A glutamate on one of the target's helices sits in the middle of this binding site, with the nanobody's framework and all three of its CDR loops gathered around it. The target is a putative pterin-4-alpha-carbinolamine dehydratase from Halobacteria, possibly just one domain of it. Every structure and outcome here is a model's prediction, and none comes from an experiment.

The target sequence: MSDRLTDDEIQAQLPAAWDRDGDEIVRTFEFESYLEGVGFASAAGGLAEEAFHHPEMTIGWREVEVRLTTHDAGGITQKDIDLAERFDELAE

The starting nanobody, numbered sequentially rather than by an antibody scheme: QVQLQESGGGLVQAGGSLRLSCAASGSDVSNKLMGWYRQAPGKQREFVAISILGVTLYAGSVKGRFTISRDNAKNTVYLQMNSLEPEDTAVYYCNVFRRDRYYWGQGTQVTVSA

Computed backbone of the complex, before any changes:
Amino acid sequence: MSDRLTDDEIQAQLPAAWDRDGDEIVRTFEFESYLEGVGFASAAGGLAEEAFHHPEMTIGWREVEVRLTTHDAGGITQKDIDLAERFDELAE
Amino acid sequence: QVQLQESGGGLVQAGGSLRLSCAASGSDVSNKLMGWYRQAPGKQREFVAISILGVTLYAGSVKGRFTISRDNAKNTVYLQMNSLEPEDTAVYYCNVFRRDRYYWGQGTQVTVSA
């Protein structure tokens, strides 16, 4: 329930492991095996459903790329930042 | 630093059961990706099972026989191994993914005799 963040707000709040790509934020998580990536993506999906805010996830060889944006706002909102932080907690 | 200690290994006859434990100390691992791997003599270490936030996945060779579970109050992950076969003989290791890297236990020997 956030309005689109300004560029300055994004720069100030973007978690350290995440990059901005236009109207999305993105992080690639790396794992020891392919199935760990699948497991991580499944768990992240559960967190996303809990928040009712959903990323795009790409499961590759021993990595999962996670992209977040808020389609209704046409850009990045606080929901994206908050969920990114929750995903980061799984790897902290 | 998180430290992991496996236990519960031993000698068992084919068809038997064992339960392995992996106790974590130094950090709470309740929301972390944890897994079991095994290494048989002369082979590469292989994936067995993982658990993260209620999601579990298994290697095809152990699915239906092995169950990974957790007791978060004890900061411990388990591997229940049923219907053991001689091919399950290996050193079993647990790990945890934390701080963008893996931490491993020292392993526990499981030997399944015919």
């Amino acid at each position: 329930m956030s309005d689109r963040l300004t560029d300055d707000e994004i720069q100030a709040q973007l978690p350290a492991a995440w990059d901005r790509d236009g109207d999305e934020i993105v992080r690639t998580f790396e794992f020891e095996s392919y199935l760990e990536g699948v497991g991580f993506a499944s768990a992240a999906g559960g967190l996303a459903e809990e928040a009712f805010h959903h990323p795009e996830m790409t499961i590759g060889w021993r990595e999962v790329e996670v992209r977040l944006t808020t389609h209704d706002a046409g850009g990045i909102t606080q929901k994206d930042i908050d969920l990114a932080e929750r995903f980061d907690e799984l790897a902290e | 630093q998180v430290q992991l200690q496996e236990s519960g290994g031993g000698l068992v006859q084919a068809g038997g059961s064992l339960r392995l434990s992996c106790a974590a100390s130094g950090s709470d691992v309740s929301n972390k990706l944890m897994g079991w791997y095994r290494q048989a003599p002369g082979k590469q270490r292989e994936f067995v099972a993982i658990s993260i936030l209620g999601v579990t996945l298994y290697a095809g060779s152990v699915k239906g026989r092995f169950t990974i579970s957790r007791d978060n109050a004890k900061n411990t992950v388990y591997l229940q191994m049923n219907s053991l076969e001689p091919e399950d003989t290996a050193v079993y290791y647990c790990n945890v993914f934390r701080r963008d890297r893996y931490y491993w236990g020292q392993g526990t020997q499981v030997t399944v005799s015919a």

That glutamate is the target's E36, and its neighbour E32 is another. Further along the helix, A43 and L47 form a nonpolar patch with L90, while the target's final residues, E89 to E92, offer backbone for hydrogen bonds. Each step changes the running best, which at first is the starting design.

Step 1 makes two substitutions in CDR2, I52L and L53V. Versus the running best, this variant is probably a far weaker binder. The binder's I52 rests against the target's G39, A43 and L90, and its L53 against A43, L47 and L90. The variant has no reliable modelled pose. Both replacements are still hydrophobic, which suggests that shape matters on this patch, though either could be responsible.

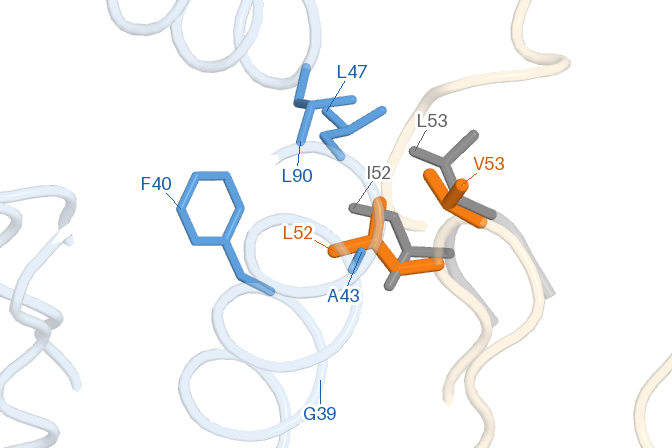
I52L and L53V laid onto the earlier pose near the target's A43, L47 and L90, with old side chains gray, new ones orange and target residues blue. The close-ups each come from a single predicted structure, whose polar contacts are dashed; only those that persist from model to model count as bonds in the text.

When step 2 applies R99H and Y102I in CDR3, contact with the target should weaken sharply. The binder's R99 makes a backbone-to-backbone hydrogen bond with the target's A91. Its Y102 lies against F31, E32 and E36, hydrogen-bonding to E36 and the backbone of E32. Isoleucine offers those acids no polar group, a plausible cost, but the variant cannot be placed with confidence and the two effects cannot be separated.

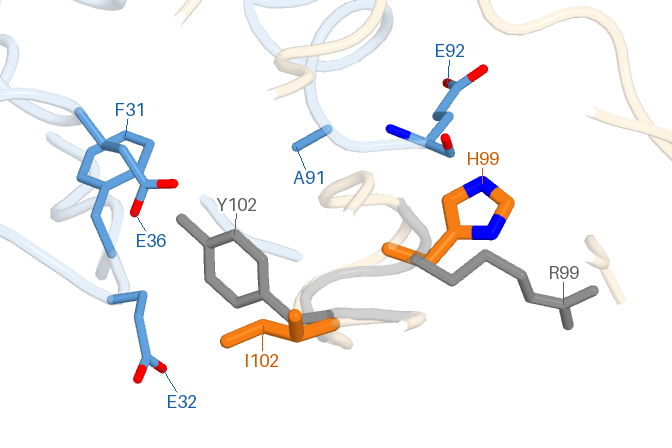
Y102I and R99H laid onto the earlier pose, with the target's F31, E32, E36, A91 and E92.

Once I52Y and Y102L are made in step 3, the binder is predicted to grip the target far more loosely. No dependable pose emerges. Tyrosine may be too bulky where I52 meets the target's helix, and leucine lacks the hydroxyl of Y102, so both are suspects.

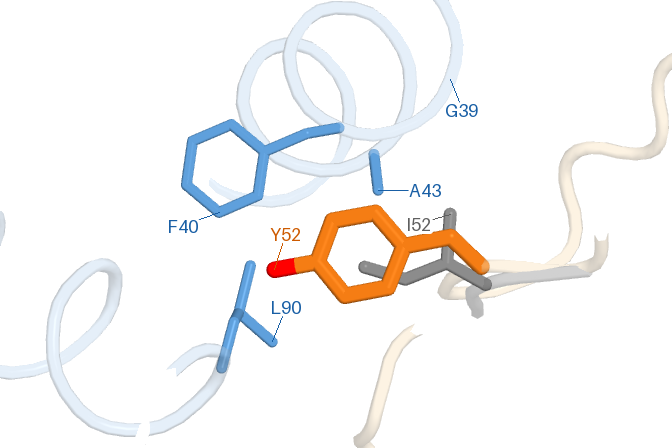
I52Y laid onto the earlier pose beside the target's G39, F40, A43 and L90.

Step 4 pairs L53I with R98E, and the predicted effect on affinity is strongly detrimental. The binder's R98 only grazes the target's A91 and E92, but a glutamate there would bring negative charge to an acidic tail. Isoleucine, which branches closer to the backbone than leucine, might also reach L47 and L90 less well. With no trustworthy pose, both ideas remain guesses.

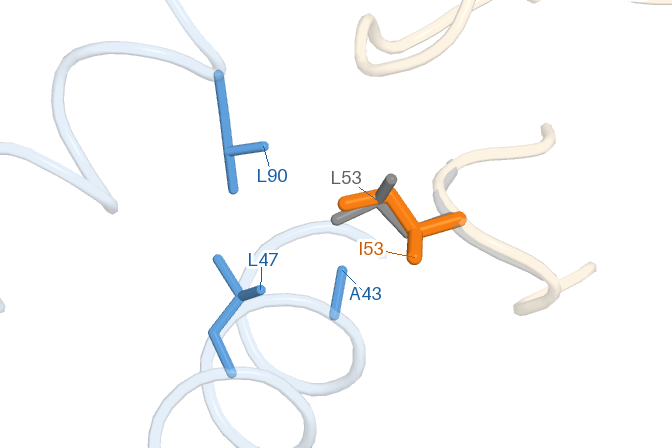
L53I laid onto the earlier pose, facing the target's A43, L47 and L90.

The short version for step 5, Y102K: likely much worse binding. Lysine would seem a natural partner for the target's E32 and E36, yet this variant finds no convincing pose. Giving up the ring that lies on F31 may cost too much in this design, but the contacts do not settle it.

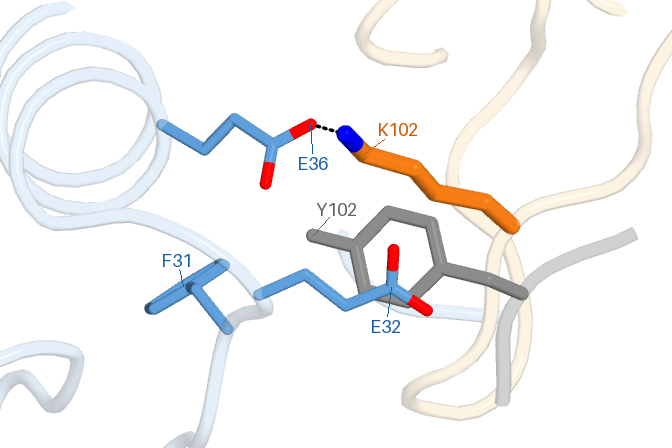
Y102K with the target's F31, E32 and E36.

Step 6 tries Y102D, which is probably a far weaker binder than the running best. Its placement is also uncertain. Aspartate removes the ring and would put a negative charge beside the target's E32 and E36, so repulsion is a reasonable inference. The starting design remains the running best.

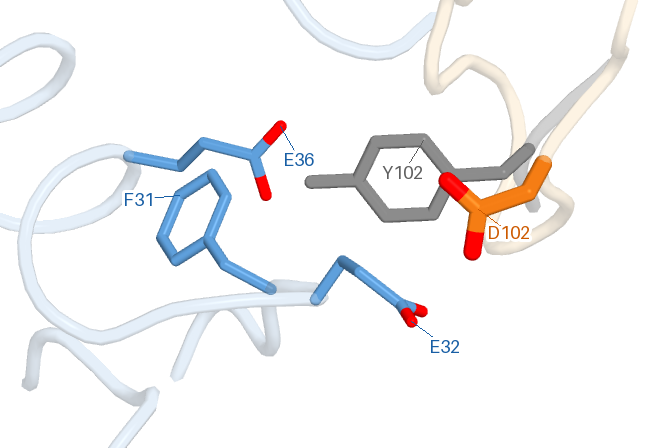
Y102D laid onto the earlier pose next to the target's F31, E32 and E36.

When step 7 applies L57V in CDR2, contact with the target should strengthen. Leucine touches the target's L35 and V38, whereas valine keeps only L35. Elsewhere, the binder's F47 gains contact with E36 and its I52 loses contact with G39. The shorter side chain may let the nanobody settle a little differently against the helix. L57V is carried forward.

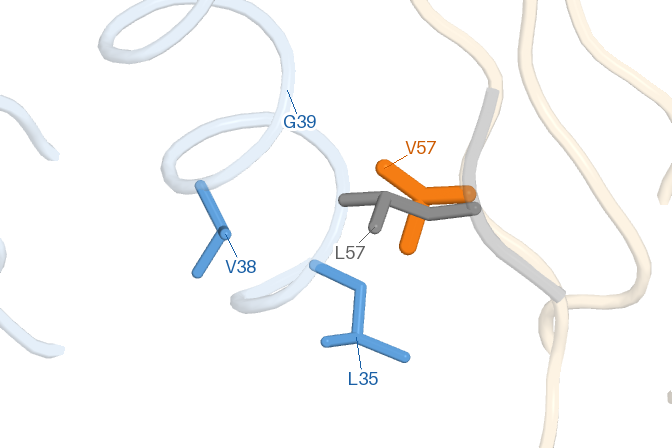
L57V beside the target's L35, V38 and G39.

Once D100N is made in step 8, the binder is expected to hold on about as tightly as the running best does. In CDR3, a salt bridge to the target's R27 becomes a hydrogen bond, and the backbone bond to A91 survives. A neutral polar partner apparently serves R27 as well as a charged one. The running best keeps D100.

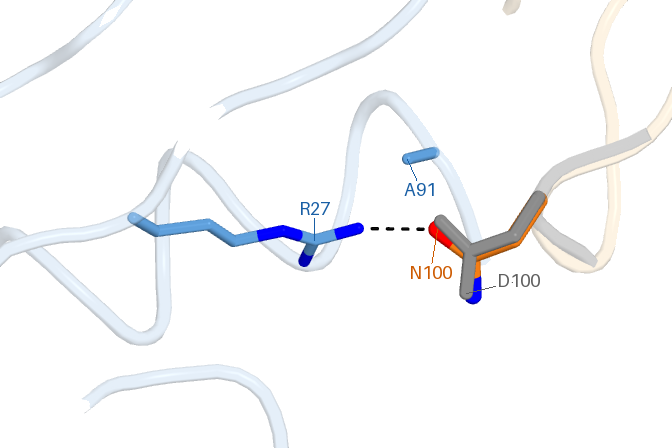
D100N with the target's R27 and A91.

Step 9 combines L33G and Y58L, with a heavily detrimental predicted effect on affinity. The binder's L33, in CDR1, covers the target's F31 and E36, while its Y58 only brushes L35. Glycine would leave a gap near the centre of the interface, making it the more natural suspect, but the variant has no reliable pose and neither change is tested alone.

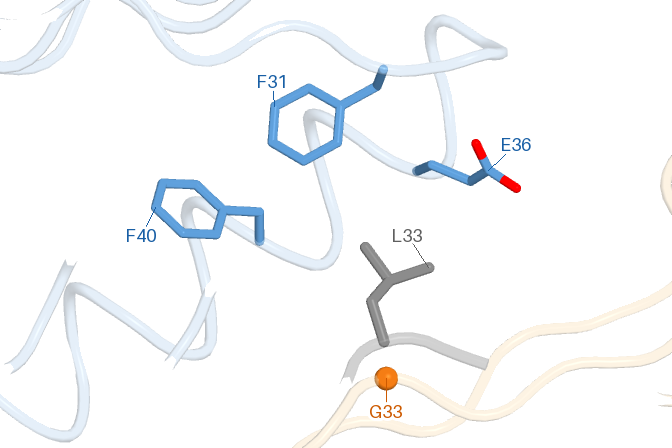
L33G near the target's F31, E36 and F40.

The short version for step 10, K32Y: likely much worse binding. In the running best, this CDR1 lysine hydrogen-bonds to the backbone of the target's E89 and E92. The tyrosine variant cannot be positioned with any certainty. A rigid, neutral ring is presumably a poor stand-in for a flexible, positive side chain at the acidic end of a helix.

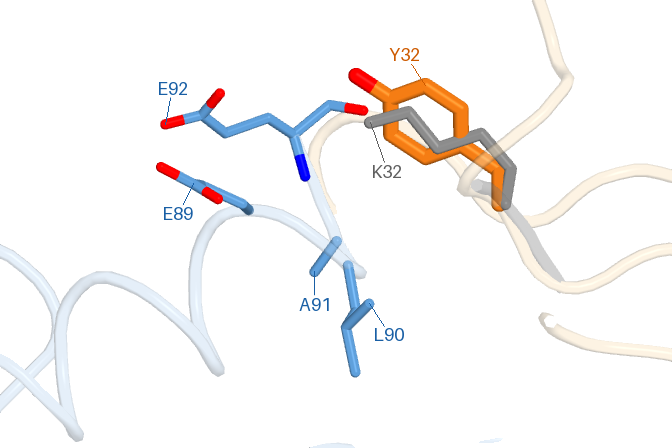
K32Y laid onto the earlier pose beside the target's E89, L90, A91 and E92.

Step 11 makes I52R, probably a far weaker binder than the running best. Isoleucine sits on the target's A43 and L90, and arginine leaves no credible pose. A long, charged side chain seems ill suited to this nonpolar spot. Together with the leucine and tyrosine variants, this points to a close fit for isoleucine, although only arginine is tested alone.

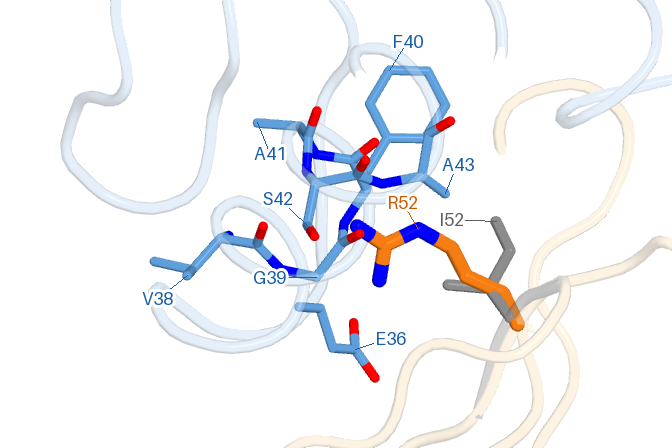
I52R laid onto the earlier pose along the target's helix, including E36, G39, F40 and A43.

When step 12 applies L33M and D100N, contact with the target should strengthen. Methionine lies against the target's F31 and E36 just as leucine does, and asparagine again hydrogen-bonds to R27 while keeping the backbone bond to A91. D100N alone makes no clear difference on this same design, so the gain probably comes from L33M or from the pairing. Methionine's flexibility may give a snugger fit. Both substitutions are kept.

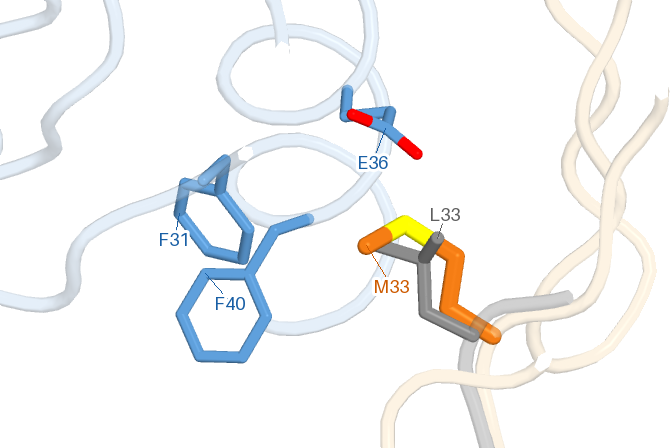
L33M with the target's F31, E36 and F40.

Once Y102K is made in step 13, the binder is predicted to grip more tightly than the running best does. Lysine replaces the tyrosine's packing and hydrogen bonds with salt bridges to the target's E32 and E36, while the binder's W104 loses contact with E32. This is the substitution that fares so badly in step 5, but the design now carries L57V, L33M and D100N. Perhaps these steady the interface enough to spare the ring, or removing the nearby negative charge of D100 helps. Y102K joins the running best.

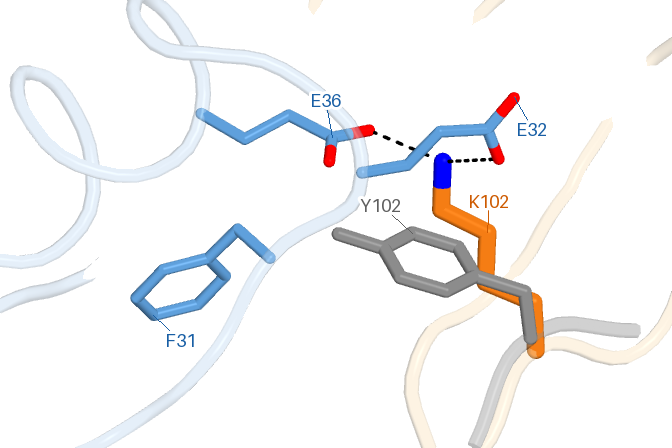
Y102K with the target's F31, E32 and E36.

Step 14 makes Y58M and A59D, and the expected effect on affinity is beneficial. Both CDR2 positions only skim the target's L35, before and after, so the contacts do not explain the gain. The two are carried forward together, and neither can be credited alone.

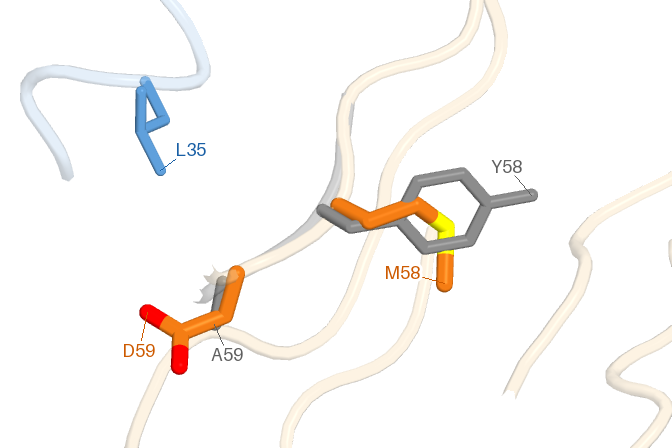
Y58M and A59D near the target's L35.

The short version for step 15, V57H: likely worse binding. Histidine keeps the target's L35 and reaches V38 again, and the binder's I52 returns to G39. Those are the contacts seen with leucine, which also trails valine. The position seems to prefer a small side chain, even if it touches less of the target, and V57 stays.

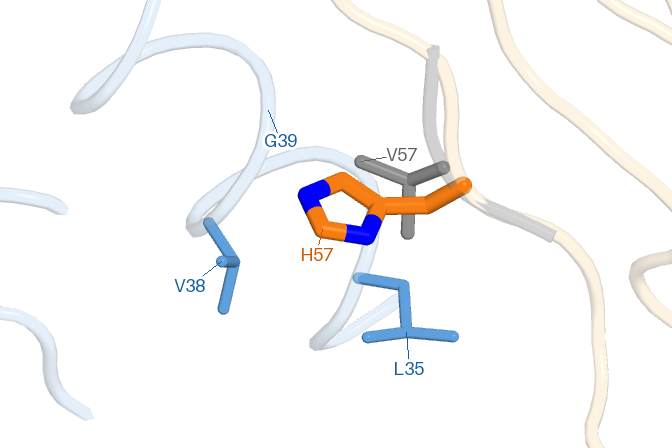
V57H beside the target's L35, V38 and G39.

Step 16 makes N100G, and the variant is probably a weaker binder than the running best. The hydrogen bonds to the target's R27 and the backbone of A91 both disappear, leaving only a light touch on A91. Aspartate and asparagine each keep both partners, so glycine may cost a polar anchor and loosen the loop as well. N100 stays.

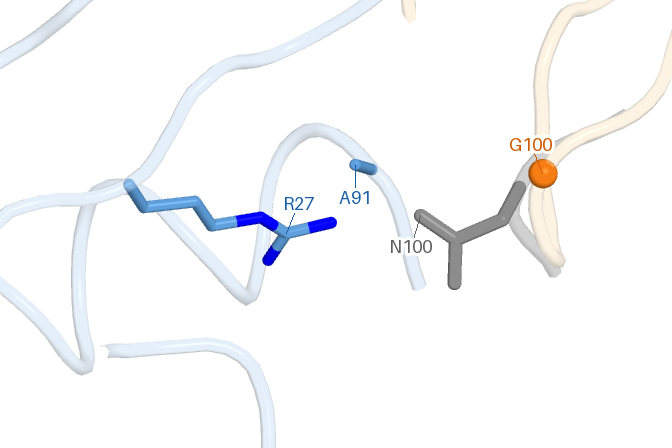
N100G with the target's R27 and A91.

The best design overall is the one from step 14, carrying L33M, L57V, Y58M, A59D, D100N and Y102K. It has a confidently modelled interface and is predicted to bind far better than the start.

Its sequence: QVQLQESGGGLVQAGGSLRLSCAASGSDVSNKMMGWYRQAPGKQREFVAISILGVTVMDGSVKGRFTISRDNAKNTVYLQMNSLEPEDTAVYYCNVFRRNRKYWGQGTQVTVSA

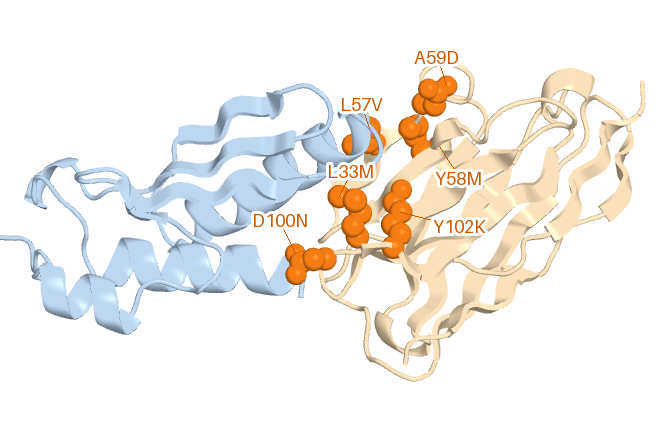
The final complex, with the target pale blue, the binder pale orange and side chains that differ from the start as orange spheres.

For this target, the predictions favor positive and polar partners around E32 and E36, supplied by the binder's K102, R45 and Y37, with F47 and I50 packed alongside. Lysine at 102 pays off only in the later design, so it needs judging in context, and aspartate there is disfavored. Binder position 33 suits a flexible hydrophobic side chain, with methionine covering the target's F31, E36 and F40.

On the patch formed by the target's A43, L47 and L90, the predictions favor keeping I52 and L53, since every variant that alters either does badly. Beside the target's L35, they favor a small valine at binder position 57 over leucine or histidine. At the target's tail, they favor K32 and the backbone bonds from binder positions 99 and 100 to A91, with asparagine or aspartate at 100 to meet R27. The choices to avoid are arginine at 52, tyrosine at 32, and glycine at 100 and probably at 33.